A proline in a loop of the target, a bacterial DUF5666 domain-containing protein, meets three aromatic side chains of the starting nanobody (VHH). Nearby strands offer a methionine, a phenylalanine and a cluster of acidic residues. All structures and binding changes described here are computed predictions, not observations.

Target sequence: MKYLIAIVCVVFMWSAPSYAQHAHGGEKGPNGGPMEDVAGIDAELMTSGNKITINVFDPKTTKPVATKNFTAAVMIASGSTRETVTLAPQGDNSLQGDAKSPVTAGATITLTIKTADGQSGQAKFKK

Starting nanobody: QVQLVESGGGLVQPGGSLRLSCAASGFRMKYWTMNWVRQPPGKGLEWVSGIGPGGTTTTYADSVEGRFTIIRDNDKKMVYLQMTSLKTEDTAVYYCAKDKNYHDEVNEDLGGLESEGQGTQVTVSS

Computed backbone of the complex, before any changes:
Amino acid sequence: MKYLIAIVCVVFMWSAPSYAQHAHGGEKGPNGGPMEDVAGIDAELMTSGNKITINVFDPKTTKPVATKNFTAAVMIASGSTRETVTLAPQGDNSLQGDAKSPVTAGATITLTIKTADGQSGQAKFKK
Amino acid sequence: QVQLVESGGGLVQPGGSLRLSCAASGFRMKYWTMNWVRQPPGKGLEWVSGIGPGGTTTTYADSVEGRFTIIRDNDKKMVYLQMTSLKTEDTAVYYCAKDKNYHDEVNEDLGGLESEGQGTQVTVSS
């Protein structure tokens, strides 16, 4: 029995995944900031200069949620720089803290949050 | 980027029915009152109907009440306008509009509404 070996050159083009993340954050929340689901609540990130604010809403009712007994921190990653900022209750439904420097566009902000009833979670935002 | 894309328009005879659709993206639609507005040929914009964030508060212009039904599906980020008993005066380009500001109530004021889409043409003609 004679073997006929046909060499078929099949060019497999490997496409690298297209990264479409270079200019966006999460979907806009009620105050225009990016919003993420975390720990059973909706968290909306607002940044203004050094100031970082998380506005908290009930995902079922869409109403503000009191943050008095929440604990939270954000880790800000910008290039090789990383900073952790503890957030404190502010106003009725917000958690707020100040970074050492203004939060720049393109920074990744990781929220770690524990709600008053003990639920915990993390969410990532991009400025 | 906020986007609203209308579809479902067409040519229909008086007494007929159509269902318009609006696909929303770039914002969390469940937090917003959503509206339909229309522009009849050669006229300005008219508010048609609105639906609050929870989907239970609905309002209608007097000219369409009882004939049109506004519906939202927050999970699919869709708003619909079910139109029945269509009349020639319903001929218009129909636009989906987001309320400019967050609130729980339907706002009939056109100045507070944002439309980002091209609209969908409804023509009611014999």
């Amino acid at each position: 029995m004679k073997y006929l070996i046909a060499i078929v050159c099949v060019v497999f083009m490997w496409s690298a995944p297209s990264y479409a993340q270079h200019a966006h954050g999460g979907e806009k929340g009620p105050n225009g900031g990016p919003m993420e689901d975390v720990a059973g609540i909706d968290a909306e990130l607002m940044t203004s200069g050094n100031k970082i604010t998380i506005n908290v809403f009930d995902p079922k009712t869409t109403k503000p949620v009191a943050t008095k007994n929440f604990t939270a921190a954000v880790m800000i990653a910008s290039g090789s720089t990383r900073e952790t900022v503890t957030l404190a209750p502010q106003g009725d439904n917000s958690l707020q803290g100040d970074a050492k420097s203004p939060v720049t566009a393109g920074a990744t902000i990781t929220l770690t949050i524990k709600t008053a009833d003990g639920q915990s979670g993390q969410a990532k935002f991009k400025k | 980027q906020v986007q609203l894309v209308e579809s479902g328009g067409g040519l229909v005879q008086p007494g007929g029915s159509l269902r318009l659709s609006c696909a929303a993206s770039g914002f969390r639609m469940k937090y917003w009152t959503m509206n339909w507005v229309r522009q009849p040929p050669g006229k300005g914009l008219e508010w048609v109907s609105g639906i609050g964030p929870g989907g239970t508060t609905t309002t209608y212009a007097d000219s369409v009440e009882g004939r049109f039904t506004i519906i939202r599906d927050n999970d699919k980020k869709m708003v619909y306008l079910q139109m029945t008993s269509l009349k020639t005066e319903d001929t218009a380009v129909y636009y989906c509009a987001k309320d400019k500001n967050y609130h729980d109530e339907v706002n009939e004021d056109l100045g507070g509404l944002e439309s980002e889409g091209q609209g969908t043409q409804v023509t009611v003609s014999s």

Numbering runs sequentially along each chain rather than by an antibody scheme. The proline is target Pro30, and its partners are binder Tyr31, Trp32 and Tyr102. Each variant is built from and compared with the best design so far, called the working design.

## Variant 1: R28Y and H103S

Binder Arg28 forms salt bridges with target Asp37 and Asp42, lies against Met35 and Glu36, and hydrogen-bonds to the Lys28 and Met35 backbone. Binder His103 has no lasting contact. Consequence of R28Y with H103S: weakened predicted binding. No reliable pose emerges. Losing the arginine's network is a plausible cause, but the two mutations cannot be separated.

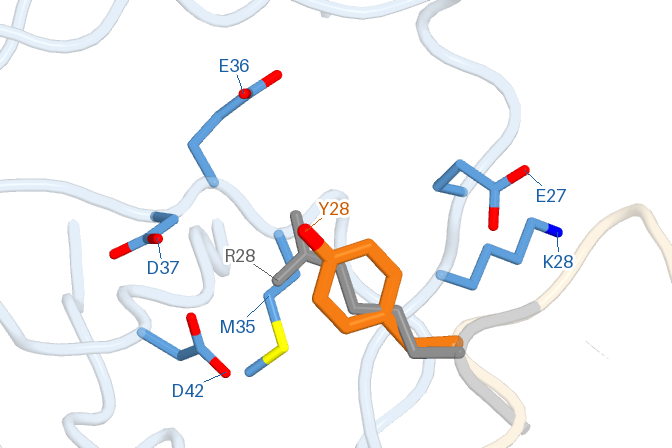
R28Y, with the old side chain gray, the new one orange and target residues, including Met35, Asp37 and Asp42, blue. Only one of the repeated predictions is pictured each time, with dashes for its possible hydrogen bonds; the discussion ignores those that don't recur across predictions.

## Variant 2: G55T and L110P

Neither Gly55 nor Leu110 of the binder engages the target consistently. Introduced together, G55T and L110P leave the predicted affinity about the same. In a shifted pose, Pro110 grazes target Leu4 and binder Arg28 gains a salt bridge to target Glu27, without evident benefit. Neither mutation is kept.

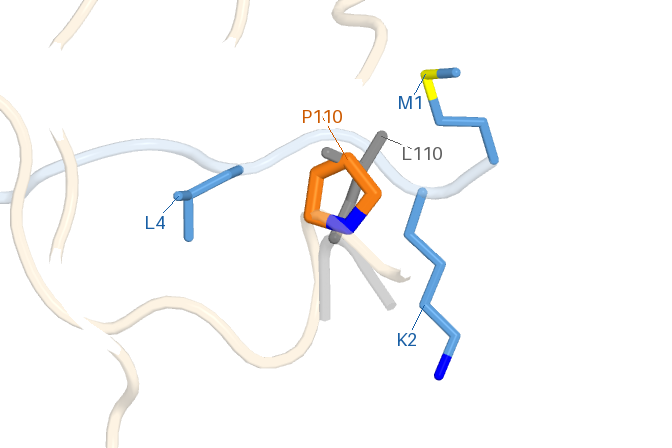
L110P near target Met1, Lys2 and Leu4, with the old binder laid onto the new pose.

## Variant 3: Y31K

Binder Tyr31 nestles among target Pro30, Met35, Phe57 and Thr62 and hydrogen-bonds to Asp42. The Y31K variant is predicted to bind more loosely than the working design, and its placement is uncertain. Lysine could in principle pair with Asp42, but probably cannot replace a broad ring against this largely nonpolar patch.

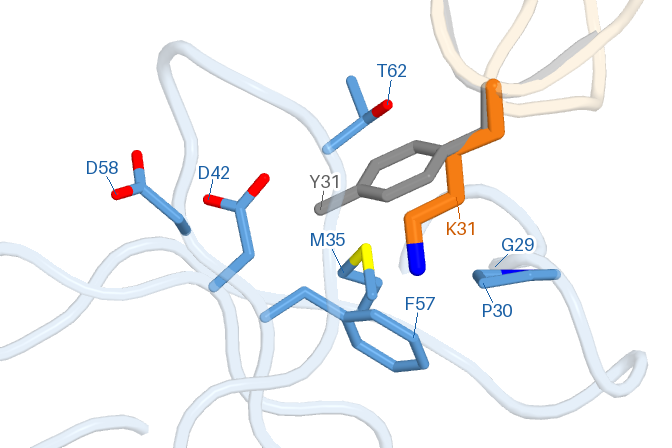
Y31K laid onto the earlier pose, with target Pro30, Met35, Asp42, Phe57 and Thr62.

## Variant 4: F27N

Binder Phe27 only brushes target Glu27 and Lys28. The predicted consequence of F27N is weaker binding, with no dependable pose. Such light contacts do not explain the loss; the ring may instead support the binder loop that carries Arg28.

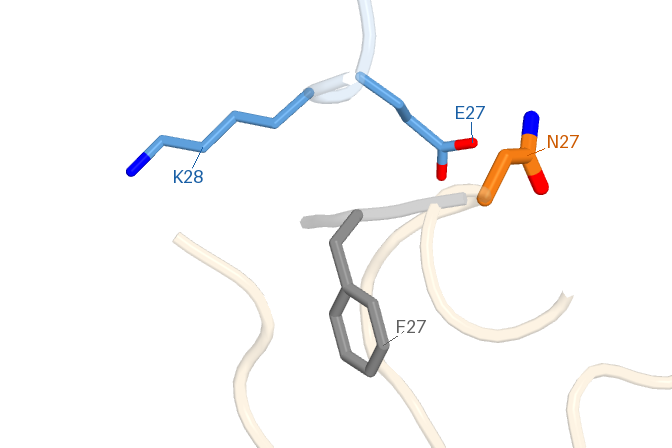
F27N laid onto the earlier pose, beside target Glu27 and Lys28.

## Variant 5: G26D

Binder Gly26 shares a main-chain hydrogen bond with target Lys28. Introduced into the binder, G26D gives a computed affinity that is essentially conserved. The pose moves, and Asp26 merely skims target Glu27 and Lys28, suggesting that this hydrogen bond is dispensable. The working design retains glycine.

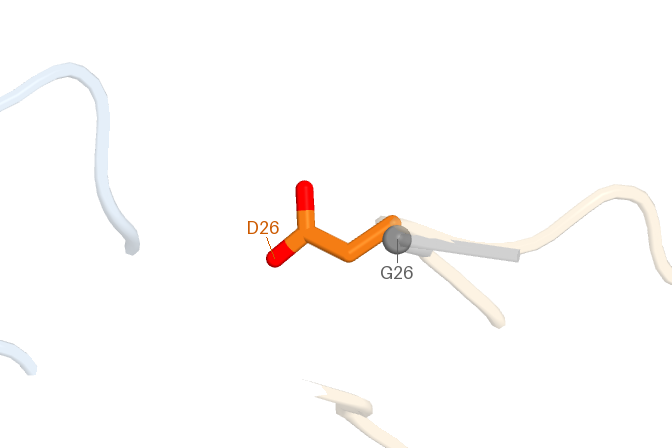
G26D, with the old binder laid onto the new pose and no target residue close enough to draw.

## Variant 6: E105G

Binder Glu105 has no stable partner on the target. The E105G variant is expected to bind less tightly than the working design and cannot be placed with confidence. The contacts offer no explanation, although glycine might loosen the loop bearing binder Tyr102.

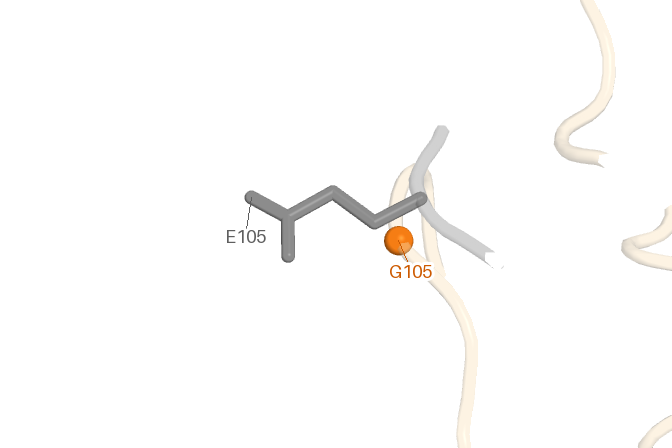
E105G, with no target residue close enough to draw.

## Variant 7: W32F

Binder Trp32 rests on target Pro30. Consequence of W32F: strengthened predicted binding. Phe32 covers both Gly29 and Pro30 of the target, and the adjusted pose lets binder Arg28 form a salt bridge with target Glu27. The smaller, wholly nonpolar ring may fit this loop more closely. W32F enters the working design.

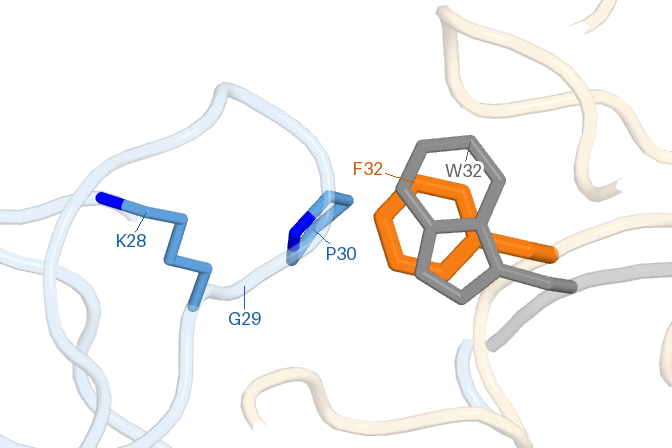
W32F beside target Lys28, Gly29 and Pro30.

## Variant 8: Y31I

Binder Tyr31 spans target Pro30, Met35, Phe57 and Thr62 while hydrogen-bonding to Asp42. Introduced into the binder, Y31I gives a modelled affinity that is severely compromised, and no trustworthy pose is found. Hydrophobicity alone seems insufficient: like lysine, isoleucine lacks both the flat ring and its hydroxyl. Tyrosine stays.

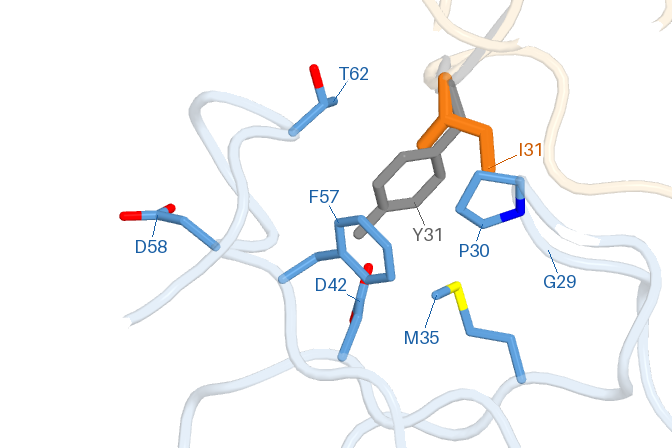
Y31I laid onto the earlier pose, with target Pro30, Met35, Asp42, Phe57 and Thr62.

## Variant 9: G52S and G54L

Binder Gly52 and Gly54 make no persistent target contact. The variant carrying G52S and G54L is predicted to bind more tightly than the working design. As the pose shifts, Leu54 settles against target Thr61, while Ser52 remains without a partner. The added packing is a plausible reason, though serine could contribute by shaping the loop. Both mutations are carried forward.

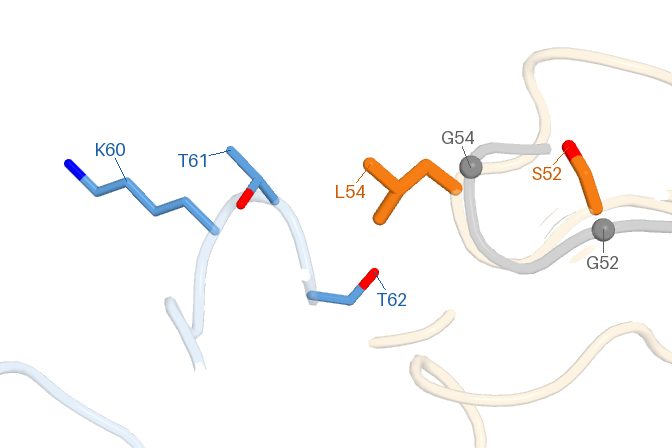
G54L and G52S, with target Lys60, Thr61 and Thr62.

## Variant 10: P53R

Binder Pro53 makes only glancing contact with target Thr62. The predicted consequence of P53R is greatly strengthened binding. Arg53 lies against Thr62 and hydrogen-bonds to it. In the altered pose, binder Phe27 meets target Lys28 and binder Tyr102 meets target Phe57, while binder Asp104 loses its salt bridge to target Lys63. Arginine's reach and the closer packing elsewhere probably outweigh that loss. P53R is kept.

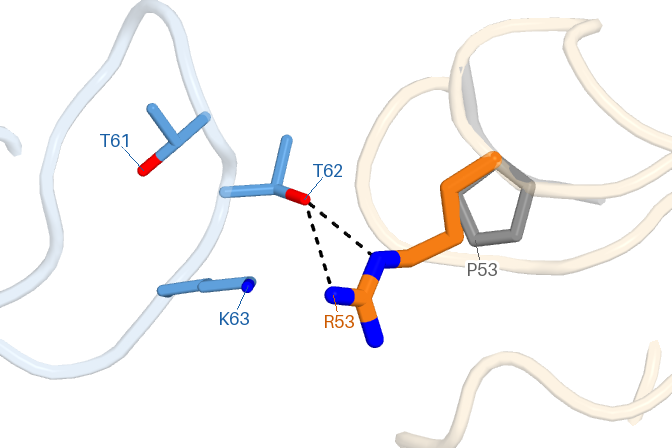
P53R beside target Thr61, Thr62 and Lys63.

## Variant 11: Y102R

Binder Tyr102 contacts target Pro30 and Phe57 and hydrogen-bonds to the Thr62 backbone. The Y102R variant is expected to bind far more loosely than the working design. Arg102 finds no regular partner, and the pose changes. Binder Arg53 loses its packing on target Thr62 and sits near the similarly charged Lys63, while binder Phe27 no longer rests on target Lys28. The tyrosine appears to seat its neighbours as well as itself, and it is retained.

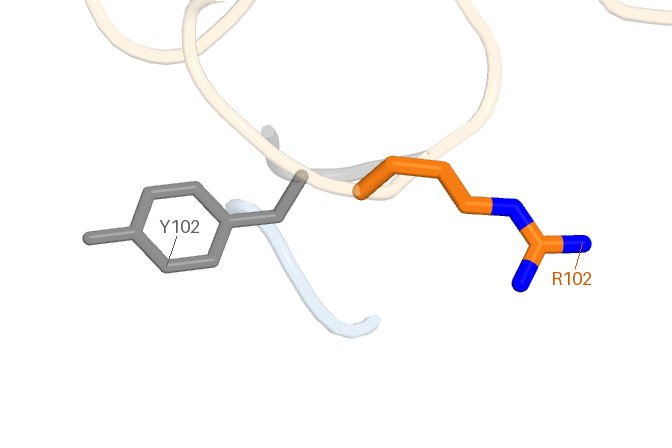
Y102R, with the old binder laid onto the new pose and no target residue close enough to draw.

## Variant 12: R28W and E108R

Binder Arg28 now pairs with target Glu27, Asp37 and Asp42, besides contacting Lys28 and Met35; binder Glu108 has no sustained contact. Introduced together, R28W and E108R give a predicted affinity that is roughly conserved. The pose shifts and the salt bridges vanish, but Trp28 spreads over target Glu27, Met35, Glu36 and Asp42 and keeps the main-chain bond to Lys28. Broad packing may substitute for charge pairing, or E108R may compensate through distant attraction to the acidic site. Neither is adopted.

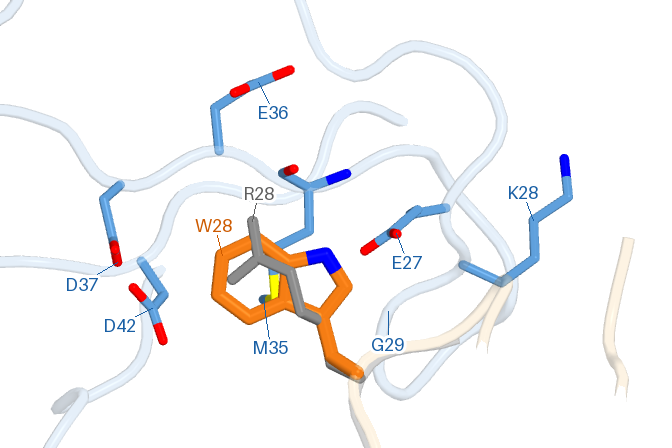
R28W among target Glu27, Lys28, Met35, Glu36, Asp37 and Asp42.

## Variant 13: R28N

Binder Arg28, with its salt bridges and its hold on target Met35, is here mutated alone. Consequence of R28N: greatly weakened predicted binding. Asn28 keeps only the main-chain bond to target Lys28, and binder Phe27 loses its packing there. Asparagine is probably too short to supply either arginine's network or tryptophan's surface.

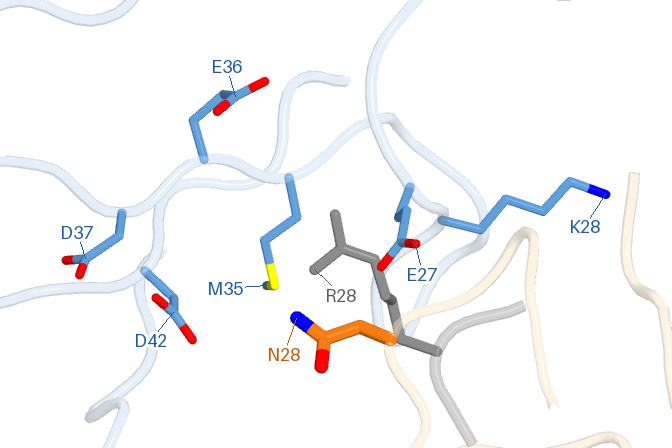
R28N with target Glu27, Lys28, Met35, Asp37 and Asp42.

## Variant 14: F32Y

Binder Phe32 lies over target Gly29 and Pro30, and F32Y adds a single hydroxyl. This variant is predicted to bind much more loosely than the working design. Tyr32 hydrogen-bonds to the Gly29 backbone, but its ring packing is lost, as is that of binder Phe27 on target Lys28. Accommodating the hydroxyl apparently costs more than the new bond returns.

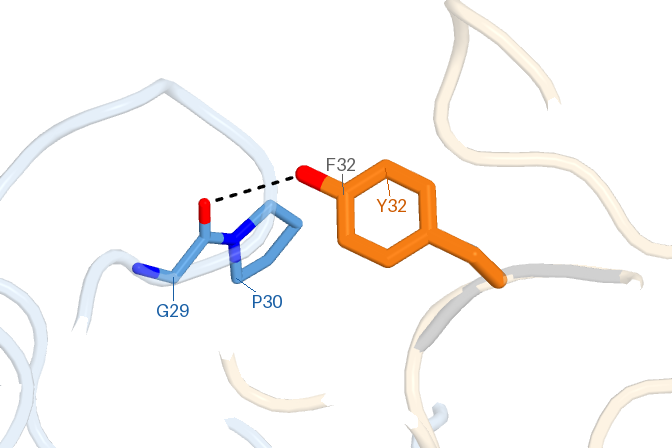
F32Y beside target Gly29 and Pro30, with the old binder laid onto the new pose.

## Variant 15: R28D

R28D reverses the charge of the binder residue that pairs with target Glu27, Asp37 and Asp42. Introduced into the binder, it gives a computed affinity that is sharply reduced, with no well-defined pose. A short carboxylate is likely to be repelled by these acids and offers little packing in return.

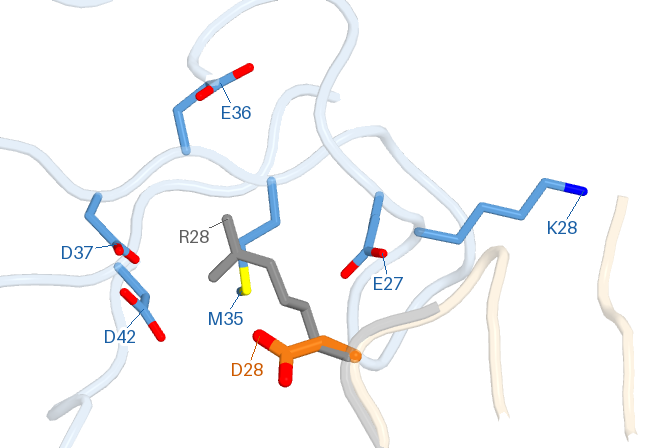
R28D laid onto the earlier pose, with target Glu27, Met35, Asp37 and Asp42.

## What the target asks of a binder

The best design is variant 10, which carries W32F, G52S, P53R and G54L. Its interface is modelled with confidence, and its predicted binding is far stronger than that of the starting nanobody.

Final sequence: QVQLVESGGGLVQPGGSLRLSCAASGFRMKYFTMNWVRQPPGKGLEWVSGISRLGTTTTYADSVEGRFTIIRDNDKKMVYLQMTSLKTEDTAVYYCAKDKNYHDEVNEDLGGLESEGQGTQVTVSS

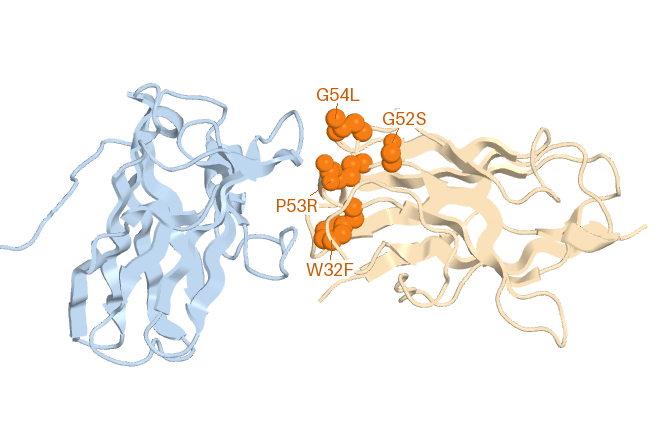
The whole final complex, with the target pale blue, the binder pale orange and side chains that differ from the start as orange spheres.

The predictions favor aromatic rings around target Pro30. Tyrosines suit binder positions 31 and 102, where each also reaches target Phe57 and makes a hydrogen bond, whereas position 32 does better with phenylalanine than with tryptophan or tyrosine. Binder position 28 needs a large side chain across target Met35 and the acidic cluster: arginine serves, and tryptophan matches it when accompanied by E108R. Against target Thr61 and Thr62, the predictions favor binder Arg53 and, tested only alongside Ser52, Leu54. Binder Lys30 and Lys77 retain salt bridges to target Asp42 and Glu27, respectively, but no variant tests them.

The predictions disfavor short or acidic residues at binder position 28, nonaromatic replacements at 31 and 102, and trading ring packing for a hydrogen bond at 32. They also caution against treating residues with little contact as free to change, since F27N and E105G each weaken modelled binding.